Antibody substitutions against a DUF4476 domain-containing protein

The target was a DUF4476 domain-containing protein from Adineta steineri: MNSYIFNNLINFSGKNGSIAEKLEIMKIAIGACGGITTSQLVQLMQFLPSDDDKLELAKTAYGYVRDPDSYYTNVGEAFSYDDTQAQLHAYIHRY

The starting antibody Fv, with each chain numbered sequentially, was: VH: EVQLVESGGGLVKPGGSLKLSCTASGFTFSFRFMSWVRQTPEKRLEWVAFINADSNLKYYPDTVKGRFTISRDNAENTLYLQMSSLKSEDTAIYYCARTNHFLMEYWGLGTTLTVSS VL: DIQMTQSPSSLSASLGGRVTITCKASQDVSKYVAWYQHKPGKGPRLLIHYTSQRPPGIPSRFSGSGSGRDYSFSISNLEPEDVATYYCLQYNYGSSFGAGTKLELK

Predicted structure:
């Protein structure tokens, strides 16, 4: 994601407000802005306090990641629980 | 395992300055948001600073804004708190914390600052 | 801006017993409430987040509940290592801590 667009997104994400709205805006921005690095994705995930919301964002972002070899290592570290990492892995490898 | 080790606390006179450090290990420090939280002598917990991974987003409460500066060196896995114009009310144990949203997930052991004449 | 009113300020209870600590937020915090255990010489330990979720390694005798402005935290089957100060945190609108509850054993 372009650094100007990303900085605007994290400034929005850092303000007080609805977690559900932040998640939807993150998903829209990832889809609209030509991709995201795993470093940027992990930063966005850290504005989502629930592993369920982190997982939803990670699943949405998977096809847009520009450094896919780093995906499992970097994204897995953003979850609070090991079983969420396993759910992500199962989702990605479901066929 | 996640480890956070604070250092640099000590005794300082009012109006003085001090820089705290926190060394991180067991996670990718450069991806993580970090905070400083202090415990006062009255045993109250107070958040005092937040920084994102790229250092372009920093937050402070009004009680320390303009006097405290949070910073980080991602190459050295180190978080800092530069404190100036110190007051007796700043006397506390200062904790470094790995932060998710505004939730502190992991905390260090703390370093003690005493501001006294 | 959000005040967390924590009650009681101190508790004394027997081994094997049960205690409950409450926090009332000054406004709705949408279940973004956490509970910490703090012992002298150590950093705070996260016991509960999002009202009722336990991080890995936290025993099931620690529990939480609540919604809106009203939140509760309970310890069942009290053990000697449970002697500590406990804090609530709301984390929906910045970070605001309760004043703490000191737990002692009889």
């Amino acid at each position: 994601m372009n650094s100007y667009i990303f900085n605007n997104l994290i400034n929005f994400s850092g303000k007080n407000g609805s977690i559900a709205e932040k998640l939807e805006i993150m998903k829209i921005a990832i889809g609209a802005c030509g991709g995201i690095t795993t470093s940027q994705l992990v930063q966005l995930m850290q504005f989502l306090p629930s592993d369920d919301d982190k997982l939803e964002l990670a699943k949405t972002a998977y096809g847009y990641v520009r450094d896919p070899d780093s995906y499992y290592t970097n994204v897995g570290e953003a979850f609070s629980y090991d079983d969420t990492q396993a759910q992500l892995h199962a989702y990605i490898h479901r066929y | 395992e996640v480890q956070l080790v604070e250092s640099g606390g000590g005794l300082v006179k009012p109006g003085g300055s001090l820089k705290l450090s926190c060394t991180a290990s067991g996670f990718t420090f450069s991806f993580r948001f970090m905070s400083w939280v202090r415990q006062t002598p009255e045993k109250r917990l107070e958040w005092v600073a937040f920084i994102n991974a790229d250092s372009n987003l920093k937050y402070y409460p009004d009680t320390v804004k303009g006097r405290f500066t949070i910073s980080r060196d991602n190459a050295e896995n180190t978080l800092y708190l530069q404190m100036s114009s110190l007051k007796s009310e700043d006397t506390a144990i200062y904790y470094c914390a790995r932060t998710n949203h505004f939730l502190m997930e992991y905390w260090g052991l703390g370093t003690t600052l005493t501001v006294s004449s | 801006d959000i005040q967390m009113t924590q009650s009681p300020s101190s508790l004394s209870a027997s081994l094997g017993g049960r205690v409950t600590i409450t926090c009332k937020a000054s406004q709705d915090v949408s279940k973004y409430v956490a509970w910490y255990q703090h012992k002298p010489g150590k950093g705070p330990r996260l016991l509960i987040h999002y009202t009722s979720q336990r991080p890995p390694g936290i025993p099931s005798r620690f529990s939480g509940s609540g919604s809106g402005r009203d939140y509760s935290f309970s310890i069942s089957n009290l053990e000697p290592e449970d002697v500590a100060t406990y804090y609530c945190l709301q984390y929906n609108y910045g970070s605001s801590f309760g004043a703490g509850t000191k737990l002692e054993l009889k």

All structures and binding effects described here were predicted by computation, and none was measured.

The first variant was light-chain Q53K/Y93N. Q53, in CDR-L2, only grazed target Y81, and Y93, in CDR-L3, lay against target N16. The pair gave a predicted gain and became the best design so far. K53 packed on Y81, while N93 kept the contact with N16 and added a hydrogen bond, as two amides readily can. Either change may have helped, since neither was tried alone.

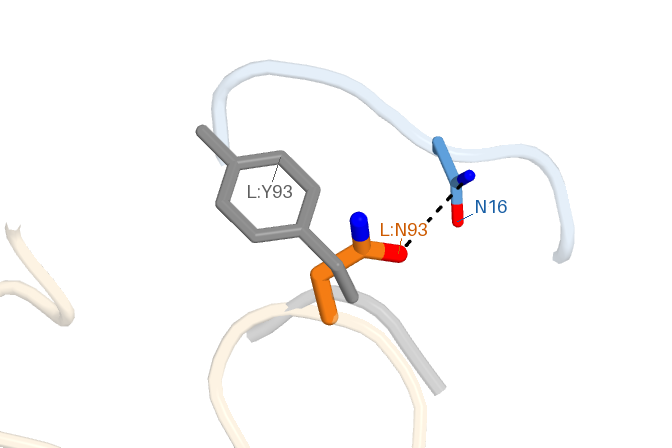
Light-chain Y93N beside target N16, with the old side chain gray, the new one orange and the target blue. Throughout, dashed lines are the polar contacts of just the one model drawn; the discussion ignores those that don't recur across predictions.

Next came heavy-chain R32Q/L57V. R32, in CDR-H1, packed on target Q46 and hydrogen-bonded to the backbone of target E77; L57, in CDR-H2, touched target I10 and F47. This variant was predicted to bind far worse and was dropped. Q32 bonded to Q46 but no longer reached E77, and V57 retained only I10. Both replacements were shorter, so lost reach at either site could explain the result.

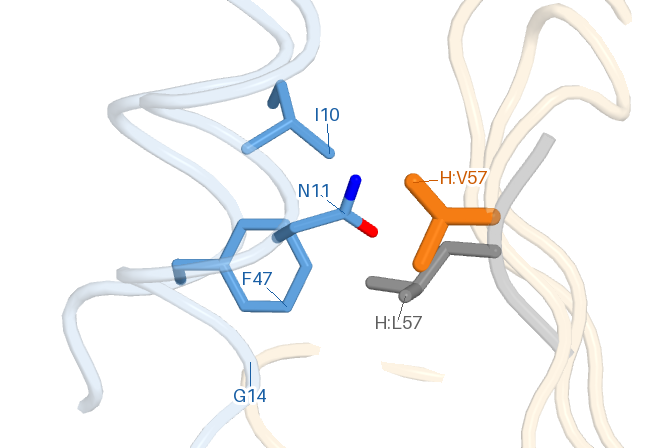
Heavy-chain L57V with target I10, N11, G14 and F47.

Heavy-chain F33L/N56D altered both of those loops again. F33 spread across target Q43, Q46 and F47, with its backbone bonded to Q46, and N56 hydrogen-bonded to target N7. The result was a predicted loss, and the pair was set aside. L33 kept only the packing on Q46 and F47, D56 had no lasting contact, and heavy-chain N52 and A53 let go of Q43. The weakened hold on Q43 and the missing bond to N7 were both plausible causes.

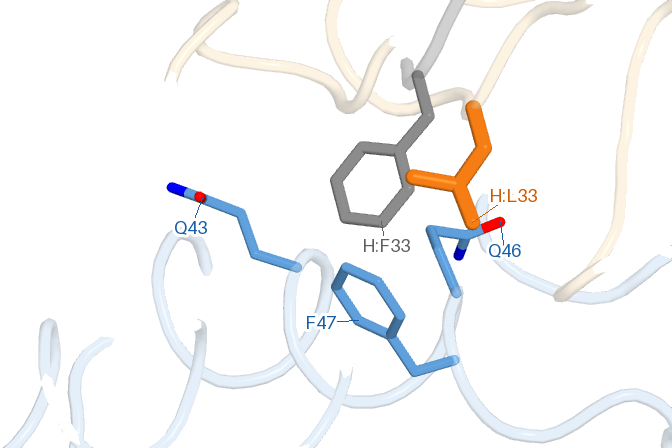
Heavy-chain F33L with target Q43, Q46 and F47.

Heavy-chain F31L replaced a CDR-H1 ring that rested on target S39 and N74, while the residue's backbone bonded to target Q46. The substitution was predicted to stabilize the complex and was carried forward. L31 made the same contacts, so they did not explain the gain. A smaller, more flexible hydrophobic side chain may simply have fitted this polar surface more easily.

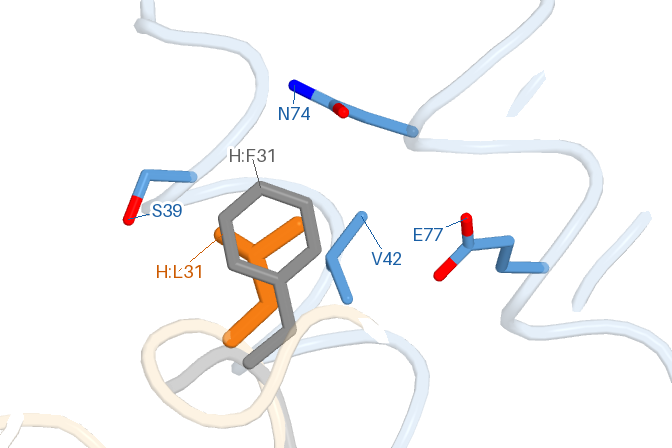
Heavy-chain F31L with target S39, V42, N74 and E77.

In CDR-H3, heavy-chain H101Q changed a residue that packed on target I19, F47 and P49 and shared a backbone-to-backbone hydrogen bond with target Q46. A large predicted loss followed, so histidine stayed. Q101 preserved the backbone bond and the F47 contact but left I19 and P49, and neighboring heavy-chain N100 lost its bond to target K54. A flat ring probably filled this nonpolar patch better than a flexible amide.

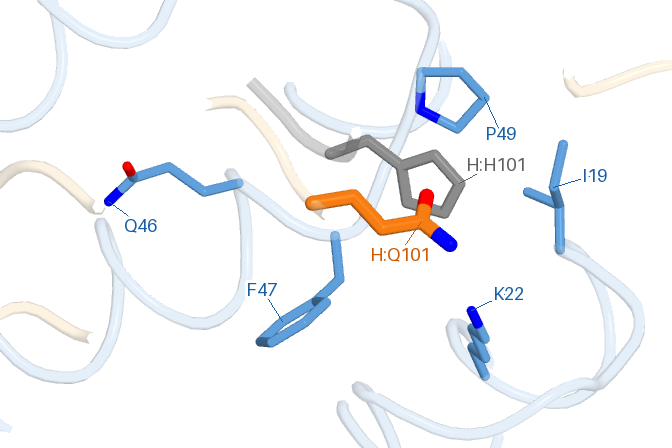
Heavy-chain H101Q with target I19, K22, Q46, F47 and P49.

Heavy-chain F50I/A53K involved two CDR-H2 residues, F50 against target F47 and A53 against target Q43. It was predicted to destabilize the complex strongly and was discarded. I50 had no steady partner, K53 still touched Q43, and the antibody shifted on the target. Heavy-chain T28 lost its bond to target E77, and heavy-chain L31 left target S39 and N74. Crowding by the long lysine or removal of the ring could have caused the movement.

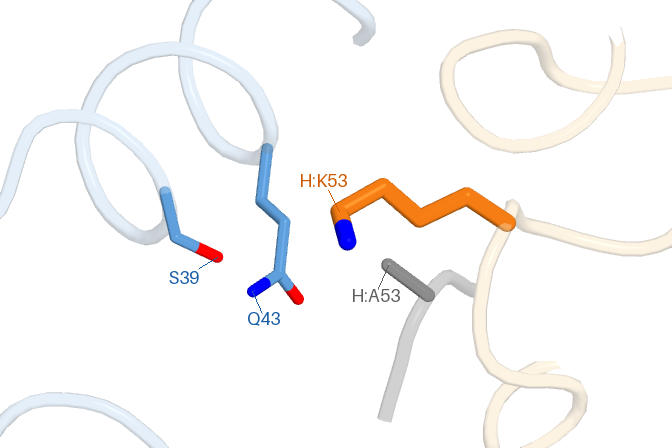
Heavy-chain A53K with target S39 and Q43.

Light-chain Y32L exchanged a CDR-L1 tyrosine that lay on target I19 and P49. This variant was predicted to bind better and became the best design so far. L32 touched only P49, and light-chain Y91 lost its own contact with that proline. Heavy-chain N100, however, now packed on target Q46 and bonded to the backbone of target L48. The smaller side chain may have let CDR-H3 settle more closely.

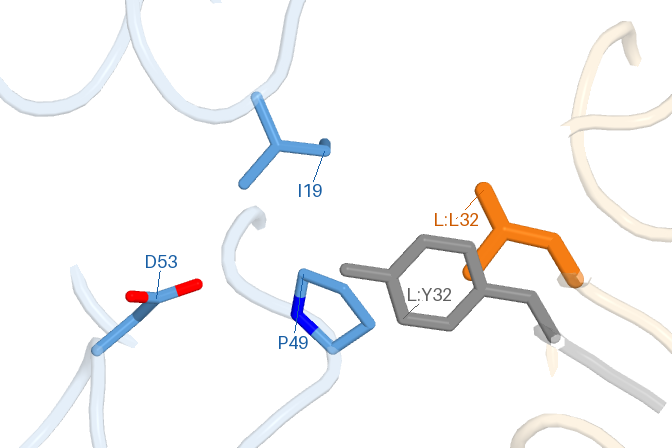
Light-chain Y32L with target I19, P49 and D53.

Heavy-chain F33I put a branched aliphatic side chain in place of the ring covering target Q43, Q46 and F47. The outcome was a predicted loss, and phenylalanine was retained. I33 gave up both the Q43 packing and the backbone bond to Q46, and heavy-chain N52 again lost its bond to Q43. Hydrophobicity alone seemed insufficient without the breadth of the ring.

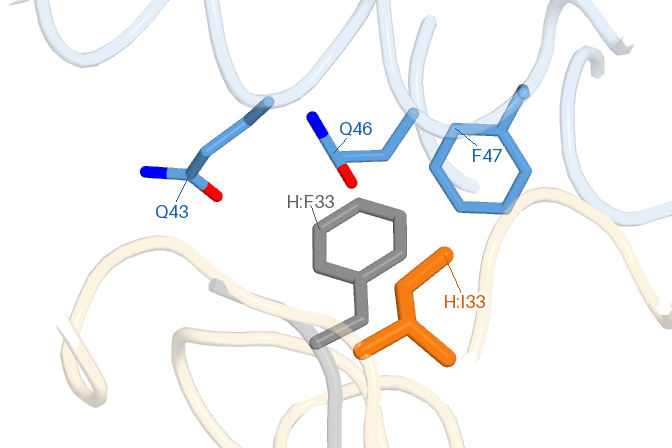
Heavy-chain F33I with target Q43, Q46 and F47.

Light-chain L32F returned a ring to the position where leucine touched target P49. The variant was predicted to bind much worse, so leucine remained. F32 reached both target I19 and P49, as tyrosine had, but the bond from heavy-chain N100 to the target L48 backbone disappeared. Both aromatic residues thus touched more of the target yet fared worse than leucine, suggesting that their bulk interfered with CDR-H3.

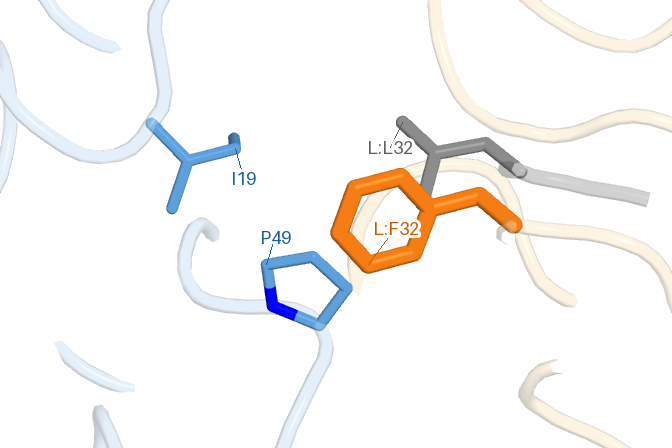
Light-chain L32F with target I19 and P49.

Heavy-chain F33N placed a small amide where phenylalanine met target Q43, Q46 and F47. It was predicted to destabilize the complex and was not kept. N33 merely brushed Q46 and F47, and bonds from heavy-chain L31 to Q46 and heavy-chain N52 to Q43 were lost. Asparagine was probably too short to fill the space, despite having polar target residues nearby.

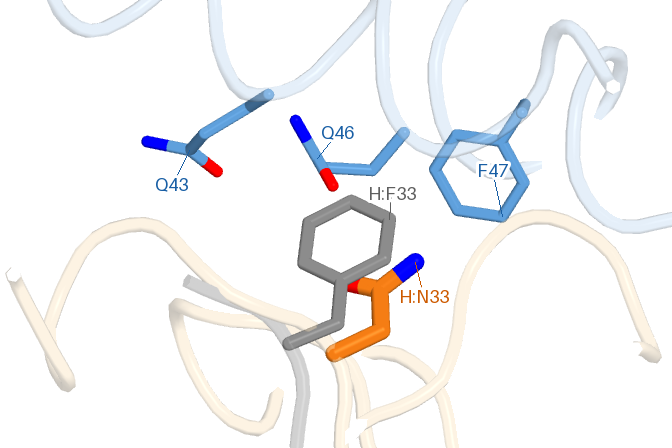
Heavy-chain F33N with target Q43, Q46 and F47.

Heavy-chain F27Y/L31T lay entirely within CDR-H1. F27 scarcely touched target E77, whereas L31 packed on target S39 and N74. The pair brought a large predicted loss and was abandoned. Y27 made no steady contact, and T31 kept only the backbone bond to target Q46. Threonine likely lacked the reach of leucine or phenylalanine, although the added hydroxyl at position 27 could also have contributed.

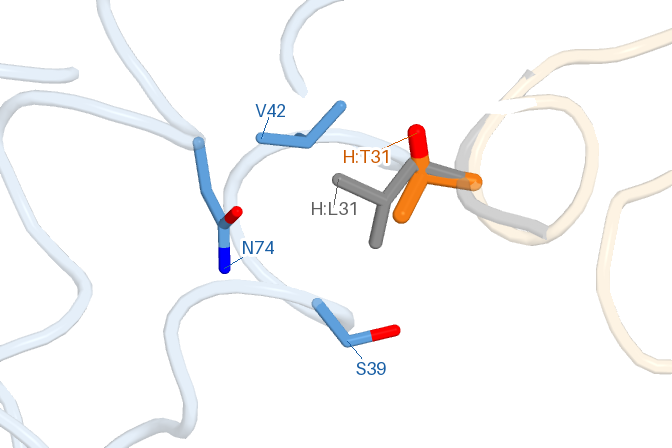
Heavy-chain L31T with target S39, V42 and N74.

Heavy-chain F33Q/N100L changed the ring over target Q43, Q46 and F47 together with the asparagine that hydrogen-bonded to target K54 and the backbones of target Q46 and L48. Predicted binding was far worse, and neither substitution was retained. Q33 lost the Q43 contact. L100 packed on Q46 and K54, but its hydrocarbon side chain could not replace the hydrogen bonds. It may have left polar target groups unsatisfied, though its effect could not be separated from that of F33Q.

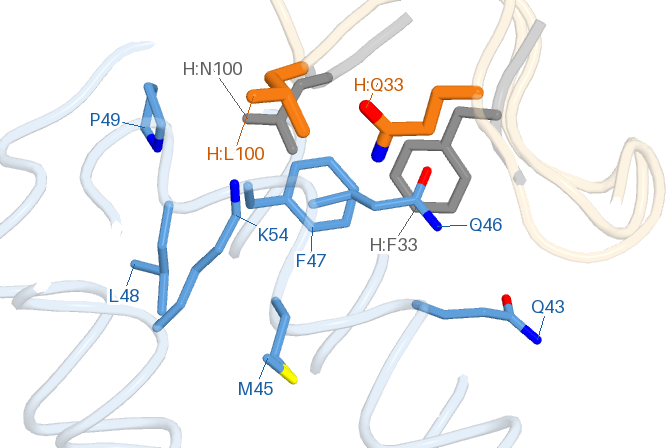
Heavy-chain F33Q/N100L with target Q43, M45, Q46, F47, L48, P49 and K54.

Heavy-chain N100H then changed that asparagine alone, amid its bonds to target Q46, L48 and K54. This produced a large predicted loss, and asparagine stayed. H100 made the same bonds, so its own contacts offered no explanation. Elsewhere, heavy-chain F33 lost its backbone bond to Q46, heavy-chain L57 left target F47, and heavy-chain Y59 traded its bond to target G14 for one to target N11. Accommodating the larger ring may have strained the surrounding interface.

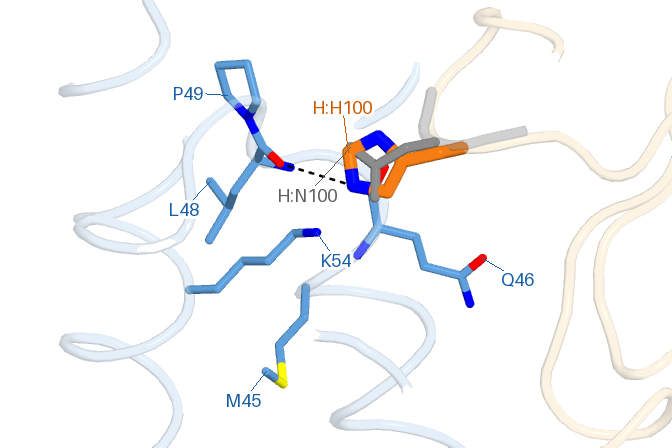
Heavy-chain N100H with target M45, Q46, L48, P49 and K54.

Heavy-chain F33D introduced a negative charge where the ring had covered target Q43, Q46 and F47. It was predicted to destabilize the complex severely and was rejected. No reliable binding arrangement emerged, so contacts could not be assigned. Burying a short carboxylate against uncharged residues would probably be costly, in addition to the packing it removed.

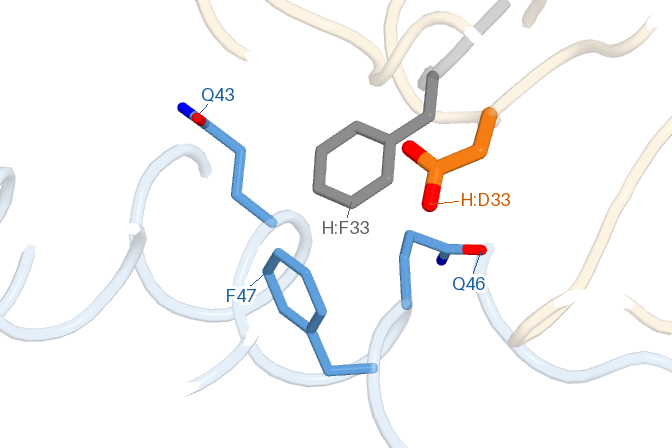
Heavy-chain F33D with target Q43, Q46 and F47.

In heavy-chain L57Y/T99V, the leucine had packed on target I10 and F47, while the CDR-H3 threonine only skimmed target Q46. The variant was predicted to bind worse and went no further. V99 remained marginal. Y57 touched target I10 and N11 but not F47, and nearby heavy-chain Y59 lost its hold on target G14. Tyrosine may have crowded that neighbor, but T99V could not be excluded as a cause.

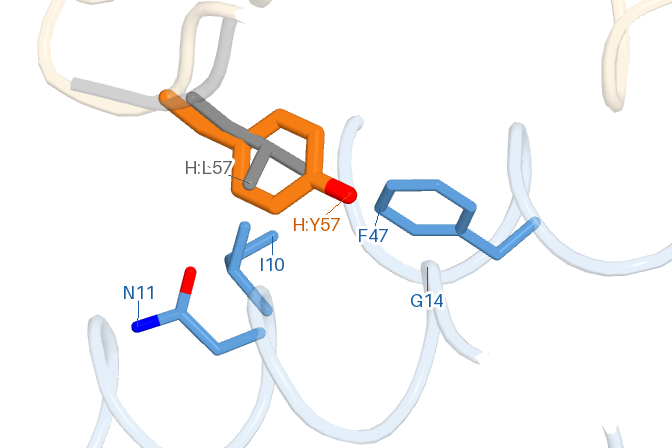
Heavy-chain L57Y with target I10, N11, G14 and F47.

Heavy-chain N52K replaced a CDR-H2 residue that hydrogen-bonded to target Q43. The predicted loss was large, and the substitution was dropped. The antibody could not be placed on the target with confidence. A long, charged lysine probably fitted poorly where a compact amide had made the bond.

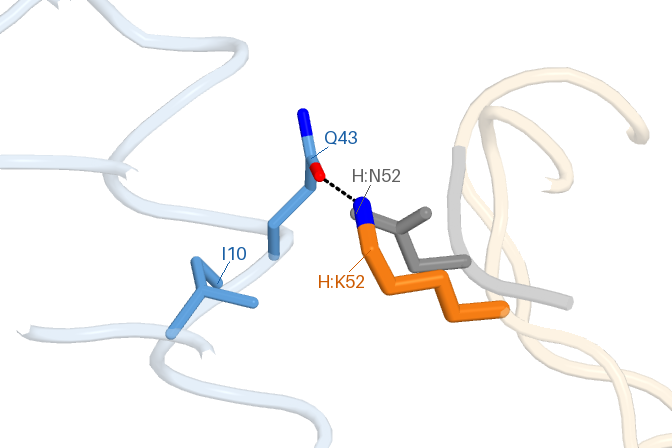
Heavy-chain N52K with target I10 and Q43.

The best design overall combined heavy-chain F31L with light-chain Y32L/Q53K/Y93N. It had a confidently modelled interface and was predicted to bind far better than the starting antibody.

Its sequence was: VH: EVQLVESGGGLVKPGGSLKLSCTASGFTFSLRFMSWVRQTPEKRLEWVAFINADSNLKYYPDTVKGRFTISRDNAENTLYLQMSSLKSEDTAIYYCARTNHFLMEYWGLGTTLTVSS VL: DIQMTQSPSSLSASLGGRVTITCKASQDVSKLVAWYQHKPGKGPRLLIHYTSKRPPGIPSRFSGSGSGRDYSFSISNLEPEDVATYYCLQYNNGSSFGAGTKLELK

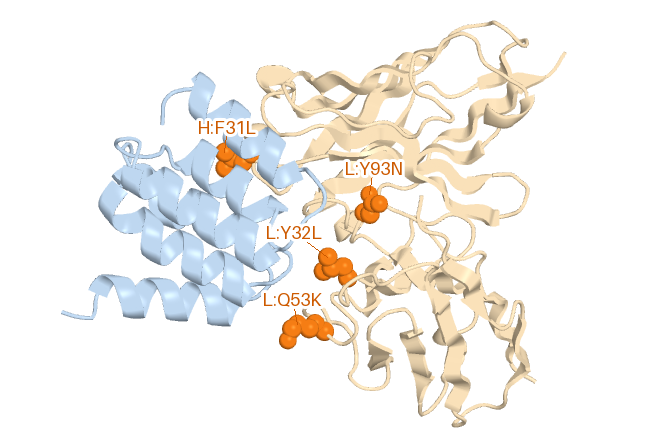
The final complex, with the target pale blue, the antibody pale orange and the side chains that differ from the start as orange spheres.

The predictions favored an interface centered on target Q43, Q46 and F47, covered by the ring of heavy-chain F33. Beside it, they favored compact amides at heavy-chain N52, facing target Q43, and heavy-chain N100, facing target K54 and the Q46 and L48 backbones, with heavy-chain H101 against F47. Leucine was preferred at heavy-chain position 31, on target S39 and N74, and at light-chain position 32, on target P49. Support for heavy-chain R32, A53 and L57, and for light-chain K53 and N93, came only from paired substitutions.

The changes to avoid, according to these predictions, were smaller or charged replacements for heavy-chain F33, lysine at heavy-chain 52, histidine at heavy-chain 100, glutamine at heavy-chain 101 and an aromatic ring at light-chain 32. A side chain that touched more of the target was not necessarily favored, particularly when its neighbors lost hydrogen bonds.